# Side-chain changes in a minibinder for an arsenate reductase family protein

The target is a bacterial arsenate reductase family protein, or possibly one domain of it: MQFYGYKNCSSCKSAEKFLTQKKIPYAFIDVTSTPPSAKELTRFHKISGLELKKFLNTSGEVYREMGLKDKLSSMSEAEIIKLLASNGRLIKRPLIASDDQITLGFKEEHMKVWTTK

The starting design is a 72-residue helical minibinder: MSEEDLEALYEMARTFISLARNMETEAAERLVKRMKKYLTEDEVEILMEIIEDGEMDEDELIRLFEKFIAAR

This is the structural model for those sequences.
Amino acid sequence: MQFYGYKNCSSCKSAEKFLTQKKIPYAFIDVTSTPPSAKELTRFHKISGLELKKFLNTSGEVYREMGLKDKLSSMSEAEIIKLLASNGRLIKRPLIASDDQITLGFKEEHMKVWTTK
Amino acid sequence: MSEEDLEALYEMARTFISLARNMETEAAERLVKRMKKYLTEDEVEILMEIIEDGEMDEDELIRLFEKFIAAR
């Protein structure tokens, strides 16, 4: 299970606490230094069934500075995936991935998918 | 903007960052309502989006509030 996160992200800290308390192992990856590749993001998008905009850190500094709120509707899915892979600060944190499940951000109710074994 | 108002904004900014760090969503919303008299509508919207999304990192929040205060 891959955990793409950032050390100073409160949602990431909460998600790590949840997984640790449930004794669920994961591999922490700093999303800013080692973002998922475009191929991995394409796979995560397919697994999640979510709109690609859900993968964007819309409350983040980079998202605001790039003016993405106004530009996103004119971008193709391929362009959005390439953008996410190019700057990990644009990716919604945490992004938690297995072979068949994805979660984005932290909501305890959504994290329960990781406890069904 | 008076020095007293700037001090109040600084204190509320520090409080907001603490509430966000601890994921205290309802308290953060109440605080933003009190901050409205010091901030523009666009600045308030940014803070409400942060609360809705569930967070920014602390470093980004510090820089965000530095920009808000510098604009005064």
């Amino acid at each position: 299970m891959q955990f793409y996160g950032y050390k100073n992200c409160s949602s990431c800290k909460s998600a790590e606490k949840f997984l640790t308390q449930k004794k669920i192992p994961y591999a922490f990856i700093d999303v800013t230094s080692t973002p998922p590749s475009a191929k991995e993001l394409t796979r995560f998008h397919k697994i999640s069934g979510l709109e690609l905009k859900k993968f964007l850190n819309t409350s983040g500094e980079v998202y605001r500075e790039m003016g993405l709120k106004d530009k996103l509707s004119s971008m193709s899915e391929a362009e959005i995936i390439k953008l996410l892979a190019s700057n990990g600060r644009l990716i919604k944190r945490p992004l938690i991935a297995s072979d068949d499940q994805i979660t984005l951000g932290f909501k305890e109710e959504h994290m329960k998918v990781w406890t069904t074994k | 903007m008076s020095e007293e108002d700037l001090e109040a904004l600084y204190e509320m900014a520090r409080t907001f960052i603490s509430l966000a760090r601890n994921m205290e969503t309802e308290a953060a919303e109440r605080l933003v309502k009190r901050m409205k008299k010091y901030l523009t509508e666009d600045e308030v919207e940014i803070l409400m989006e942060i609360i809705e999304d569930g967070e920014m990192d602390e470093d980004e929040l510090i820089r965000l509030f530095e920009k808000f205060i510098a604009a005064r």

The site includes a target segment running from Y6 to S14, a loop from N57 to G60, the adjoining helix bearing E61, R64, E65 and K69, and nearby R89, K92, R93 and F106. The binder approaches with helix 3, helix 4 and the loop between them. None of these binders has been made or assayed, and all structures and binding effects are computed. Each round alters the working design, the best one so far, and is judged against it.

## The binder's loops and their flanking helices

Round 1 combines E55→R, E60→L and R63→Q. Binder E55 grazes target S10, S11 and S59, while binder E60 and R63 form salt bridges with target R89 and E61, respectively. In terms of predicted binding, these swaps make the binder inferior to the working design. No reliable pose emerges. Removing the charge pairs is a plausible cause, though the swaps cannot be separated.

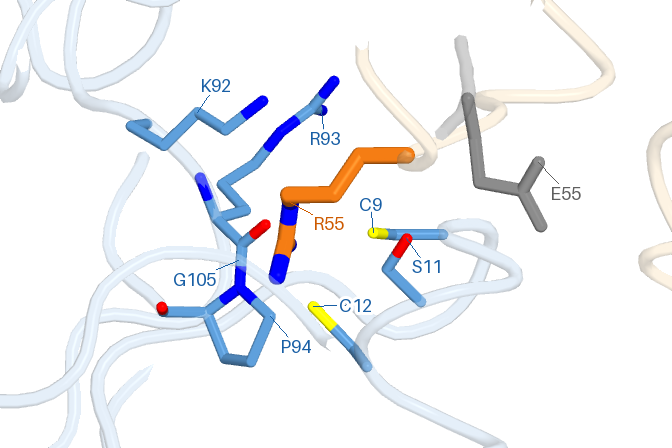
E55→R overlaid on the earlier pose near target S11, K92 and R93, with the old side chain gray, the new one orange and target residues blue. Throughout, dashed lines are the polar contacts of just the one model drawn; the text counts only contacts that most of the models share.

Round 2 tries M23→Y, G54→M and E58→L. Binder M23 brushes target S10, S11, S14 and F106; binder G54 and E58 hydrogen-bond through their backbones to target S11 and N8. Following these swaps, the binder is predicted to bind more weakly. Its placement becomes uncertain. Side-chain swaps need not break backbone bonds, so the contacts offer no clear explanation.

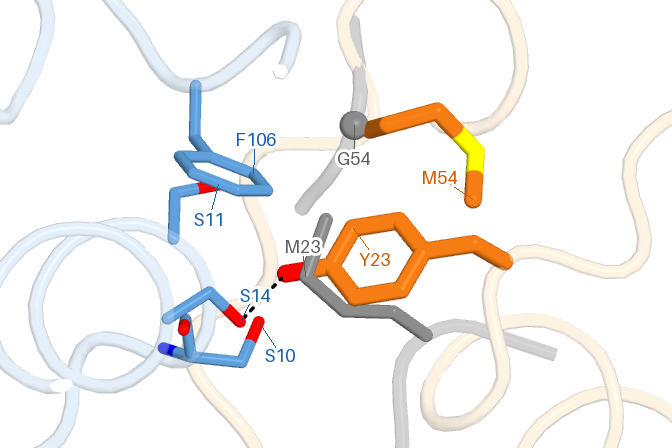
M23→Y and G54→M beside target S10, S11, S14 and F106.

Round 3 revisits binder M23 and E58 with M23→L and E58→Q, adding E49→Y where the glutamate pairs with target K69. Here the swaps lower predicted binding. The complex again lacks a dependable geometry, and no single swap can be blamed.

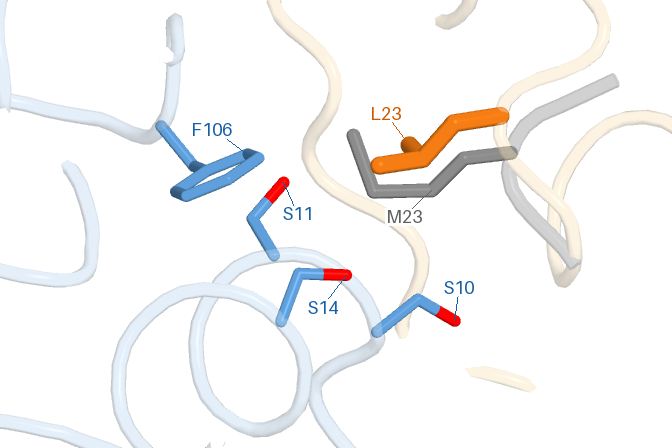
M23→L near target S10, S11, S14 and F106.

Round 4 brings A20→G, E49→S and M56→Y. Binder A20 and M56 lie at the fringe of target S10, and binder E49 holds the bridge to target K69. In terms of modelled binding, the swaps make the binder superior to the working design, and all three are carried forward. Binder G20 and Y56 now hydrogen-bond to target S10 through their backbones, while binder S49 skims target S59. Binder E55 also settles against target K92 and bonds to the backbone of R93. The group may seat the loop better, enough to offset the lost salt bridge.

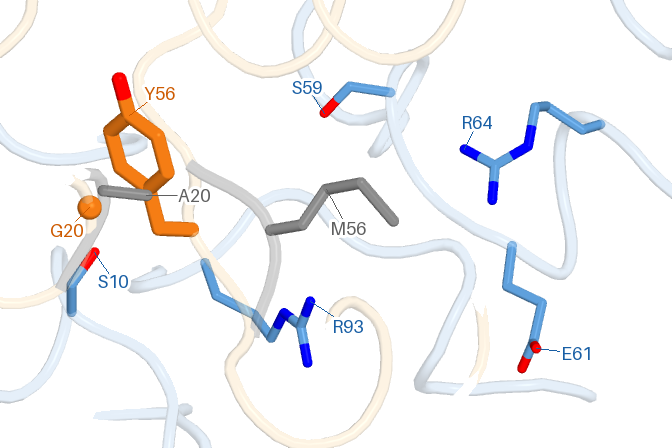
M56→Y and A20→G with target S10, S59 and R93.

## The charged patch around target E61 and R93

Round 5 makes the single swap E60→P. This helix 4 glutamate pairs with target R89 and, despite their like charges, rests against target E61 and hydrogen-bonds to its backbone. Following the swap, the binder is expected to bind far more weakly. No trustworthy pose remains. Proline cannot supply the carboxylate's interactions and may also distort the helix.

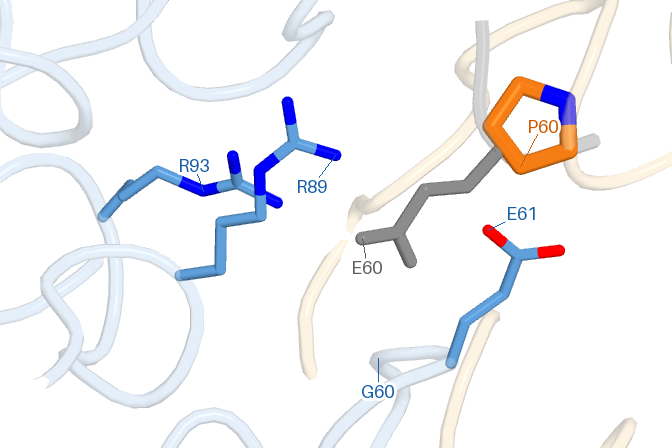
E60→P beside target G60, E61, R89 and R93.

Round 6 tests R63→E, replacing a binder arginine that bridges to target E61 but sits close to the positive target R89. Here the swap sharply lowers predicted binding. The binder has no well-defined position. The reversal probably turns attraction to target E61 into repulsion, with binder E60 already adding negative charge nearby.

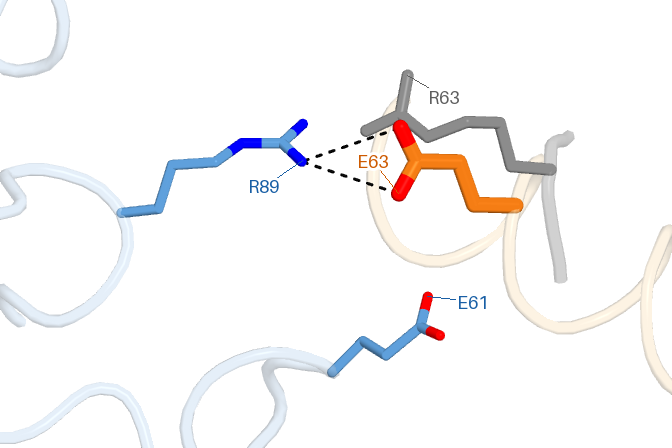
R63→E with target E61 and R89.

Round 7 introduces D57→S. The binder's aspartate lies against target Y6 and R93 and forms a salt bridge with the latter. For predicted binding, this swap makes the binder far inferior to the working design. The docking becomes unreliable, suggesting that a small neutral hydroxyl cannot replace the charge anchoring this loop.

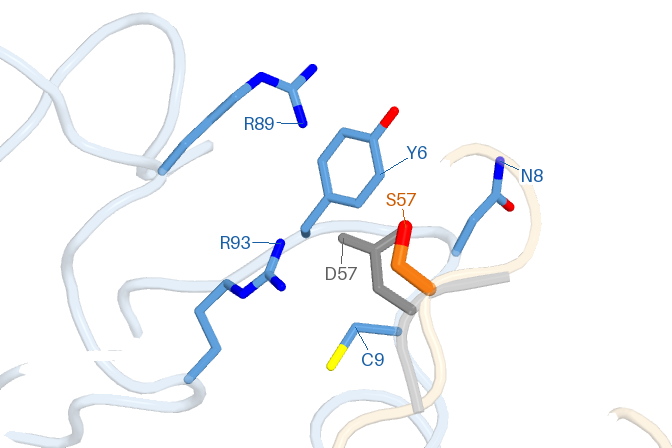
D57→S overlaid on the earlier pose near target Y6, N8 and R93.

Round 8 joins M23→Q, E55→R and E60→D. Binder M23 now rests on target S10, binder E55 bridges to target K92 and R93, and binder E60 spans target E61 and R89. Following these swaps, modelled binding is much weaker. No convincing complex forms. Arginine would face positive target side chains and aspartate has less reach than glutamate, so either could contribute.

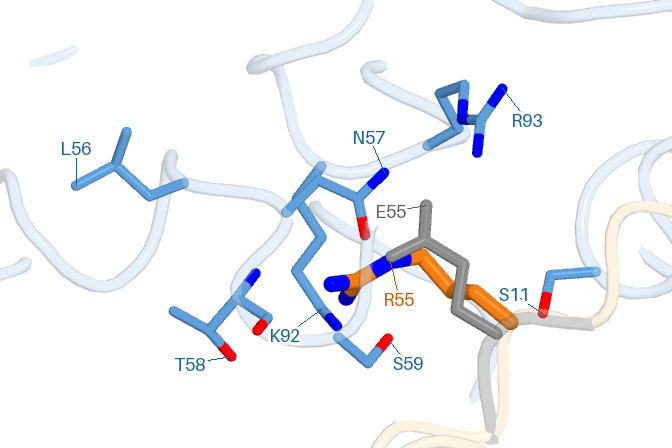
E55→R overlaid on the earlier pose among target S59, K92 and R93.

Round 9 applies E55→Q alone. Besides its bridges to target K92 and R93, the binder's glutamate hydrogen-bonds to the R93 backbone. Here the swap raises predicted binding, and it joins the working design. Glutamine keeps that backbone bond without the charge. Binder E60 gains a salt bridge to target R93, while binder D53 loses its bond to the target S59 backbone. A neutral amide of similar size may ease crowding among the binder's acids and leave target R93 freer to pair with binder E60.

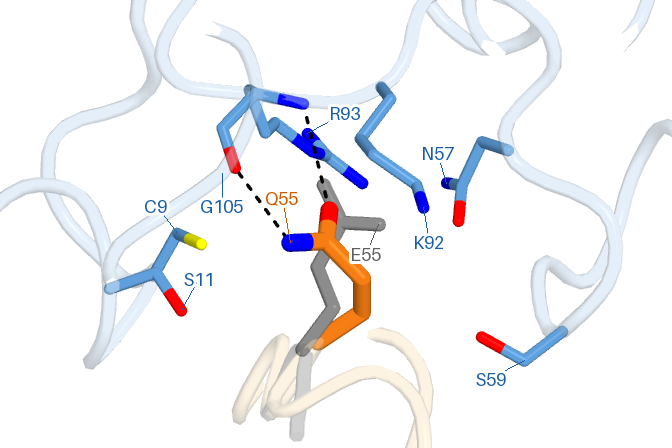
E55→Q near target S11, K92 and R93.

## Between target S10 and S59

Round 10 combines I46→E, D53→Y and Y56→W. Binder I46 leans on target R64, binder D53 hydrogen-bonds to target T58 and S59, and binder Y56 lies against target S10 with a bond between their backbones. In terms of expected binding, the swaps leave the binder far inferior to the working design. Its orientation is unresolved. The larger rings may fit poorly against these small polar residues, although the lost isoleucine contact could also matter.

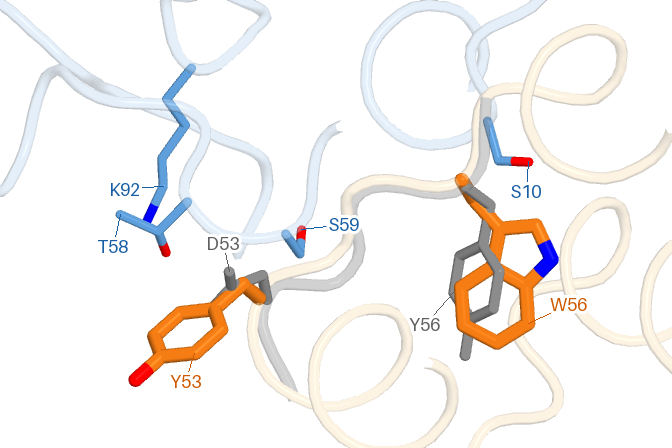
Y56→W and D53→Y overlaid on the earlier pose by target S10, T58 and S59.

Round 11 tries R21→T, E45→K and E58→D. Binder R21 and E45 make only glancing contact with target S10 and K69, respectively, and binder E58 shares a backbone bond with target N8. Following these swaps, the binder is predicted to bind much more weakly. It finds no credible pose. Lysine may repel target K69, and aspartate may alter the start of helix 4, but neither effect is isolated.

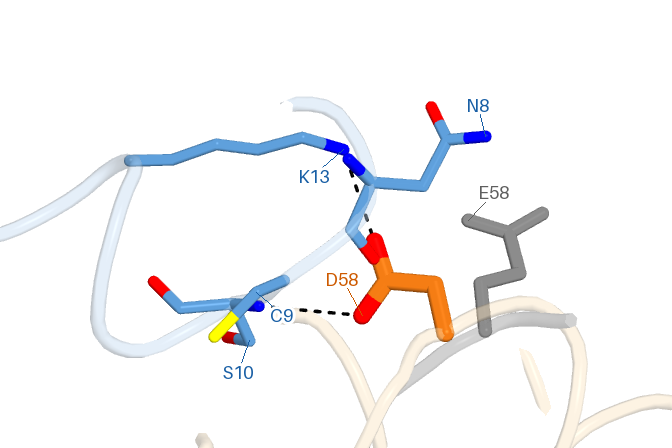
E58→D beside target N8, C9, S10 and K13.

Round 12 makes D53→N, Q55→Y and D59→T. Binder D53 bonds to target T58 and S59, binder Q55 to the target R93 backbone, and binder D59 to target Y6 and N8. Here the swaps greatly lower computed binding. Binder N53 retains a bond to target S59, binder Y55 lies against target S59 and R93 without the backbone bond, and binder T59 makes no lasting contact. Binder Y56 and E58 also lose their backbone bonds to target S10 and N8, and binder D57 leaves target Y6. The whole stretch appears to slip out of register.

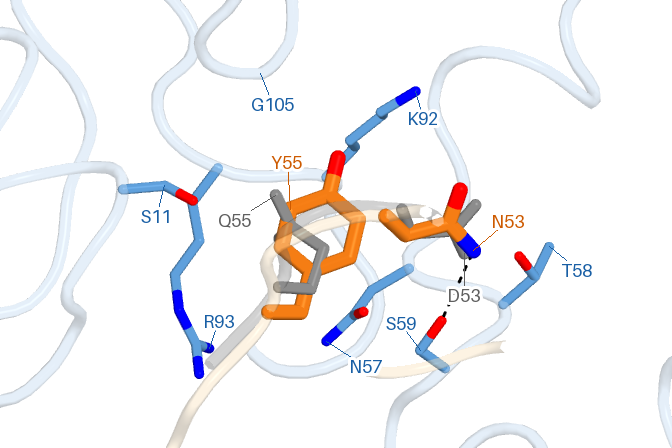
Q55→Y and D53→N with target T58, S59, K92 and R93.

Round 13 tests D53→Q, E60→R and R63→K. Binder D53 engages target T58 and S59, binder E60 touches target E61 and pairs with R93, and binder R63 pairs with target E61. In terms of predicted binding, the swaps make the binder far inferior to the working design. No arrangement is well supported. Arginine at binder position 60 likely opposes target R93 and cannot accept the backbone hydrogen bond, though the other swaps may contribute.

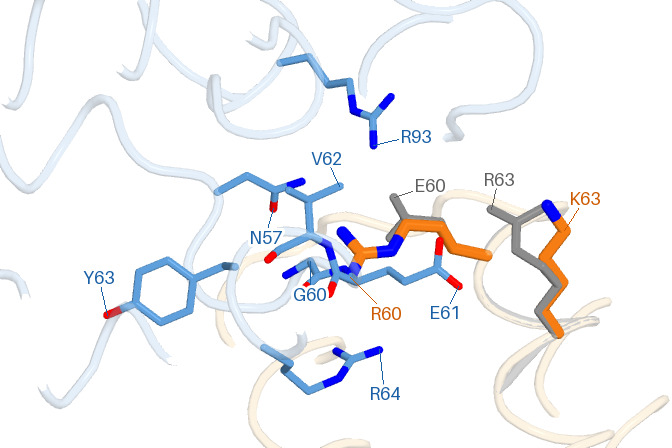
E60→R and R63→K overlaid on the earlier pose near target E61, R64 and R93.

Round 14 groups D53→N, G54→Y and I62→A. Binder D53 bonds to target T58 and S59, binder G54 has a backbone bond to target S11, and binder I62 makes no persistent target contact. Following these swaps, the binder is predicted to bind more strongly, and all three are kept. Binder Y54 lies across target S10, S11 and F106 and hydrogen-bonds to S14. Binder N53 and S49 both bond to target S59, while binder A62 stays clear of the target. Binder G20 and M23 give up contacts with target S10. The tyrosine plausibly covers surface that glycine left open, but the gain belongs to the group.

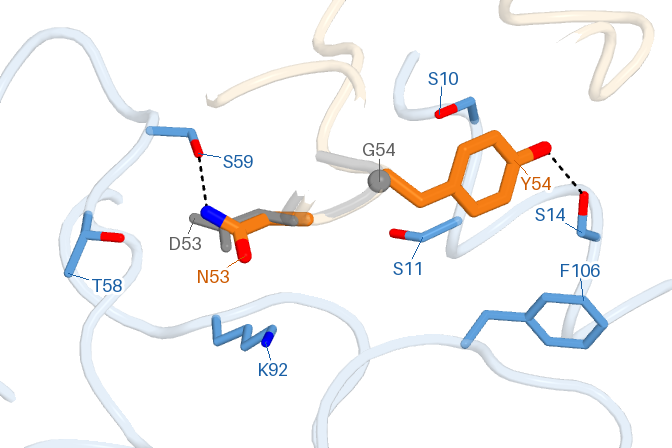
D53→N and G54→Y with target S10, S11, S14, S59 and F106.

## Helices 3 and 4 along target S59 to K69

Round 15 makes S49→R alone, at a binder serine whose side chain and backbone both hydrogen-bond to target S59. Here the swap steeply lowers predicted binding. The binder can no longer be placed with confidence. Arginine may be too long to preserve those close bonds, and it brings positive charge near target K69.

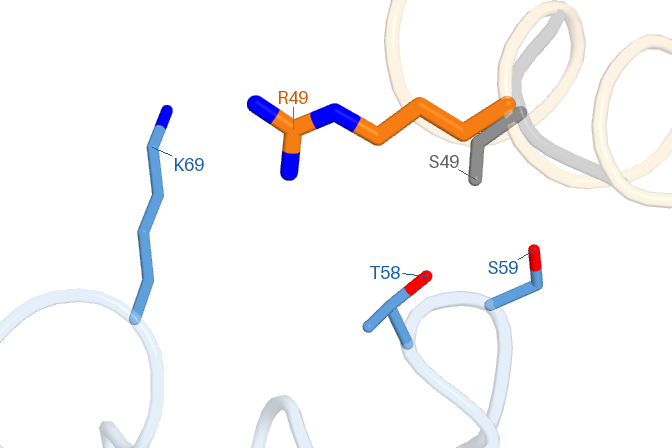
S49→R overlaid on the earlier pose beside target T58, S59 and K69.

Round 16 combines S49→D, I50→T and Y54→Q. Binder S49 bonds to target S59, binder I50 grazes it, and binder Y54 covers target S10, S11 and F106 while bonding to S14. For modelled binding, these swaps make the binder far inferior to the working design. Binder D49 bonds to target T58 and S59, and binder T50 remains peripheral. Binder Q54 offers only a backbone bond to target S11. Binder G20 and M23 return to target S10, with M23 leaving target F106. Loss of the aromatic cover is the likeliest cause, though it is not tested alone.

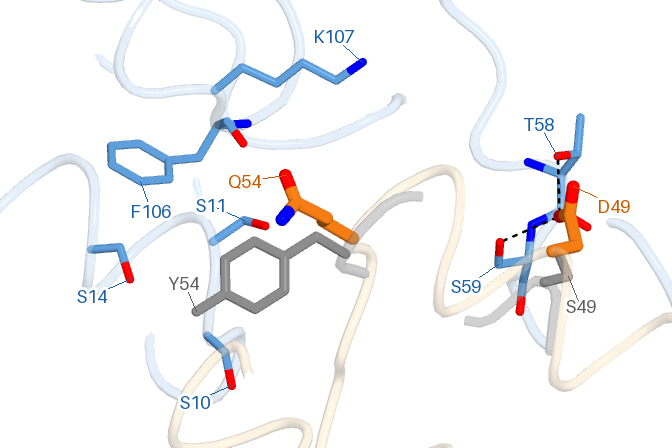
Y54→Q and S49→D with target S11, S14, T58, S59 and F106.

Round 17 tries G20→E, E60→F and L64→E. Binder G20 and L64 lightly touch target S10 and R64, respectively, while binder E60 bonds to the target E61 backbone and pairs with R93. Following these swaps, the binder is expected to bind far more weakly. No reliable pose is found. Phenylalanine can make neither polar interaction, which may explain part of the loss.

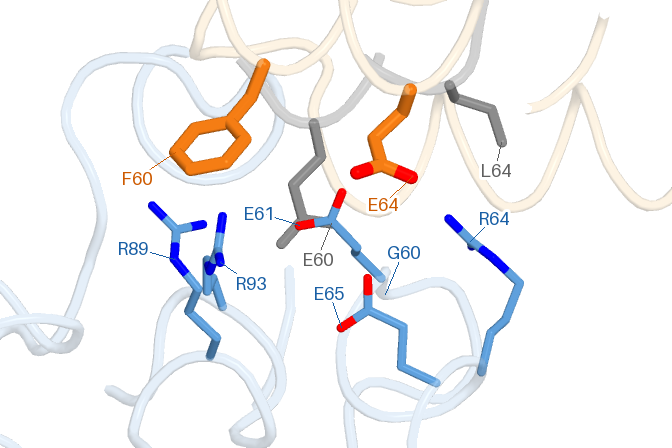
E60→F and L64→E overlaid on the earlier pose near target E61, R64 and R93.

## The resulting interface

The best design overall comes from round 14 and carries A20→G, E49→S, D53→N, G54→Y, E55→Q, M56→Y and I62→A. Its modelled interface is confident, and its predicted binding is far better than that of the start.

Its sequence is: MSEEDLEALYEMARTFISLGRNMETEAAERLVKRMKKYLTEDEVEILMSIIENYQYDEDELARLFEKFIAAR

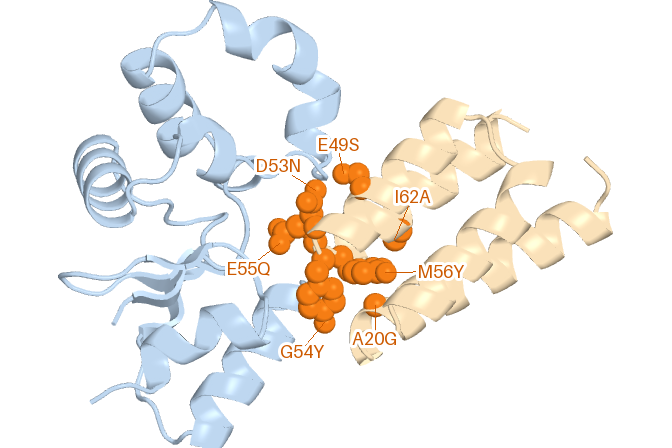
The final complex, with the target pale blue, the binder pale orange and side chains that differ from the start as orange spheres.

The predictions favor a binder that matches the target's charges at specific points: D57 and E60 facing target R93, and R63 facing target E61. Single swaps support each of these, as they do a neutral glutamine at binder position 55 and serine over arginine at position 49, beside target S59.

Evidence from combined swaps favors tyrosine at binder position 54, over target S11, S14 and F106, together with N53 at target S59 and Y56 at target S10. The preferred model also retains binder E58 and D59 against target N8, M23 against target F106, I46 against target R64, and K67 paired with target E65, although none is tested alone.

The predictions argue against removing the acids at binder positions 57 and 60, reversing the charge at 63, or placing arginine at 49. With less certainty, they also disfavor arginine or tyrosine at 55, bulky residues at 53, and loop changes that break the backbone bonds to target N8 and S10.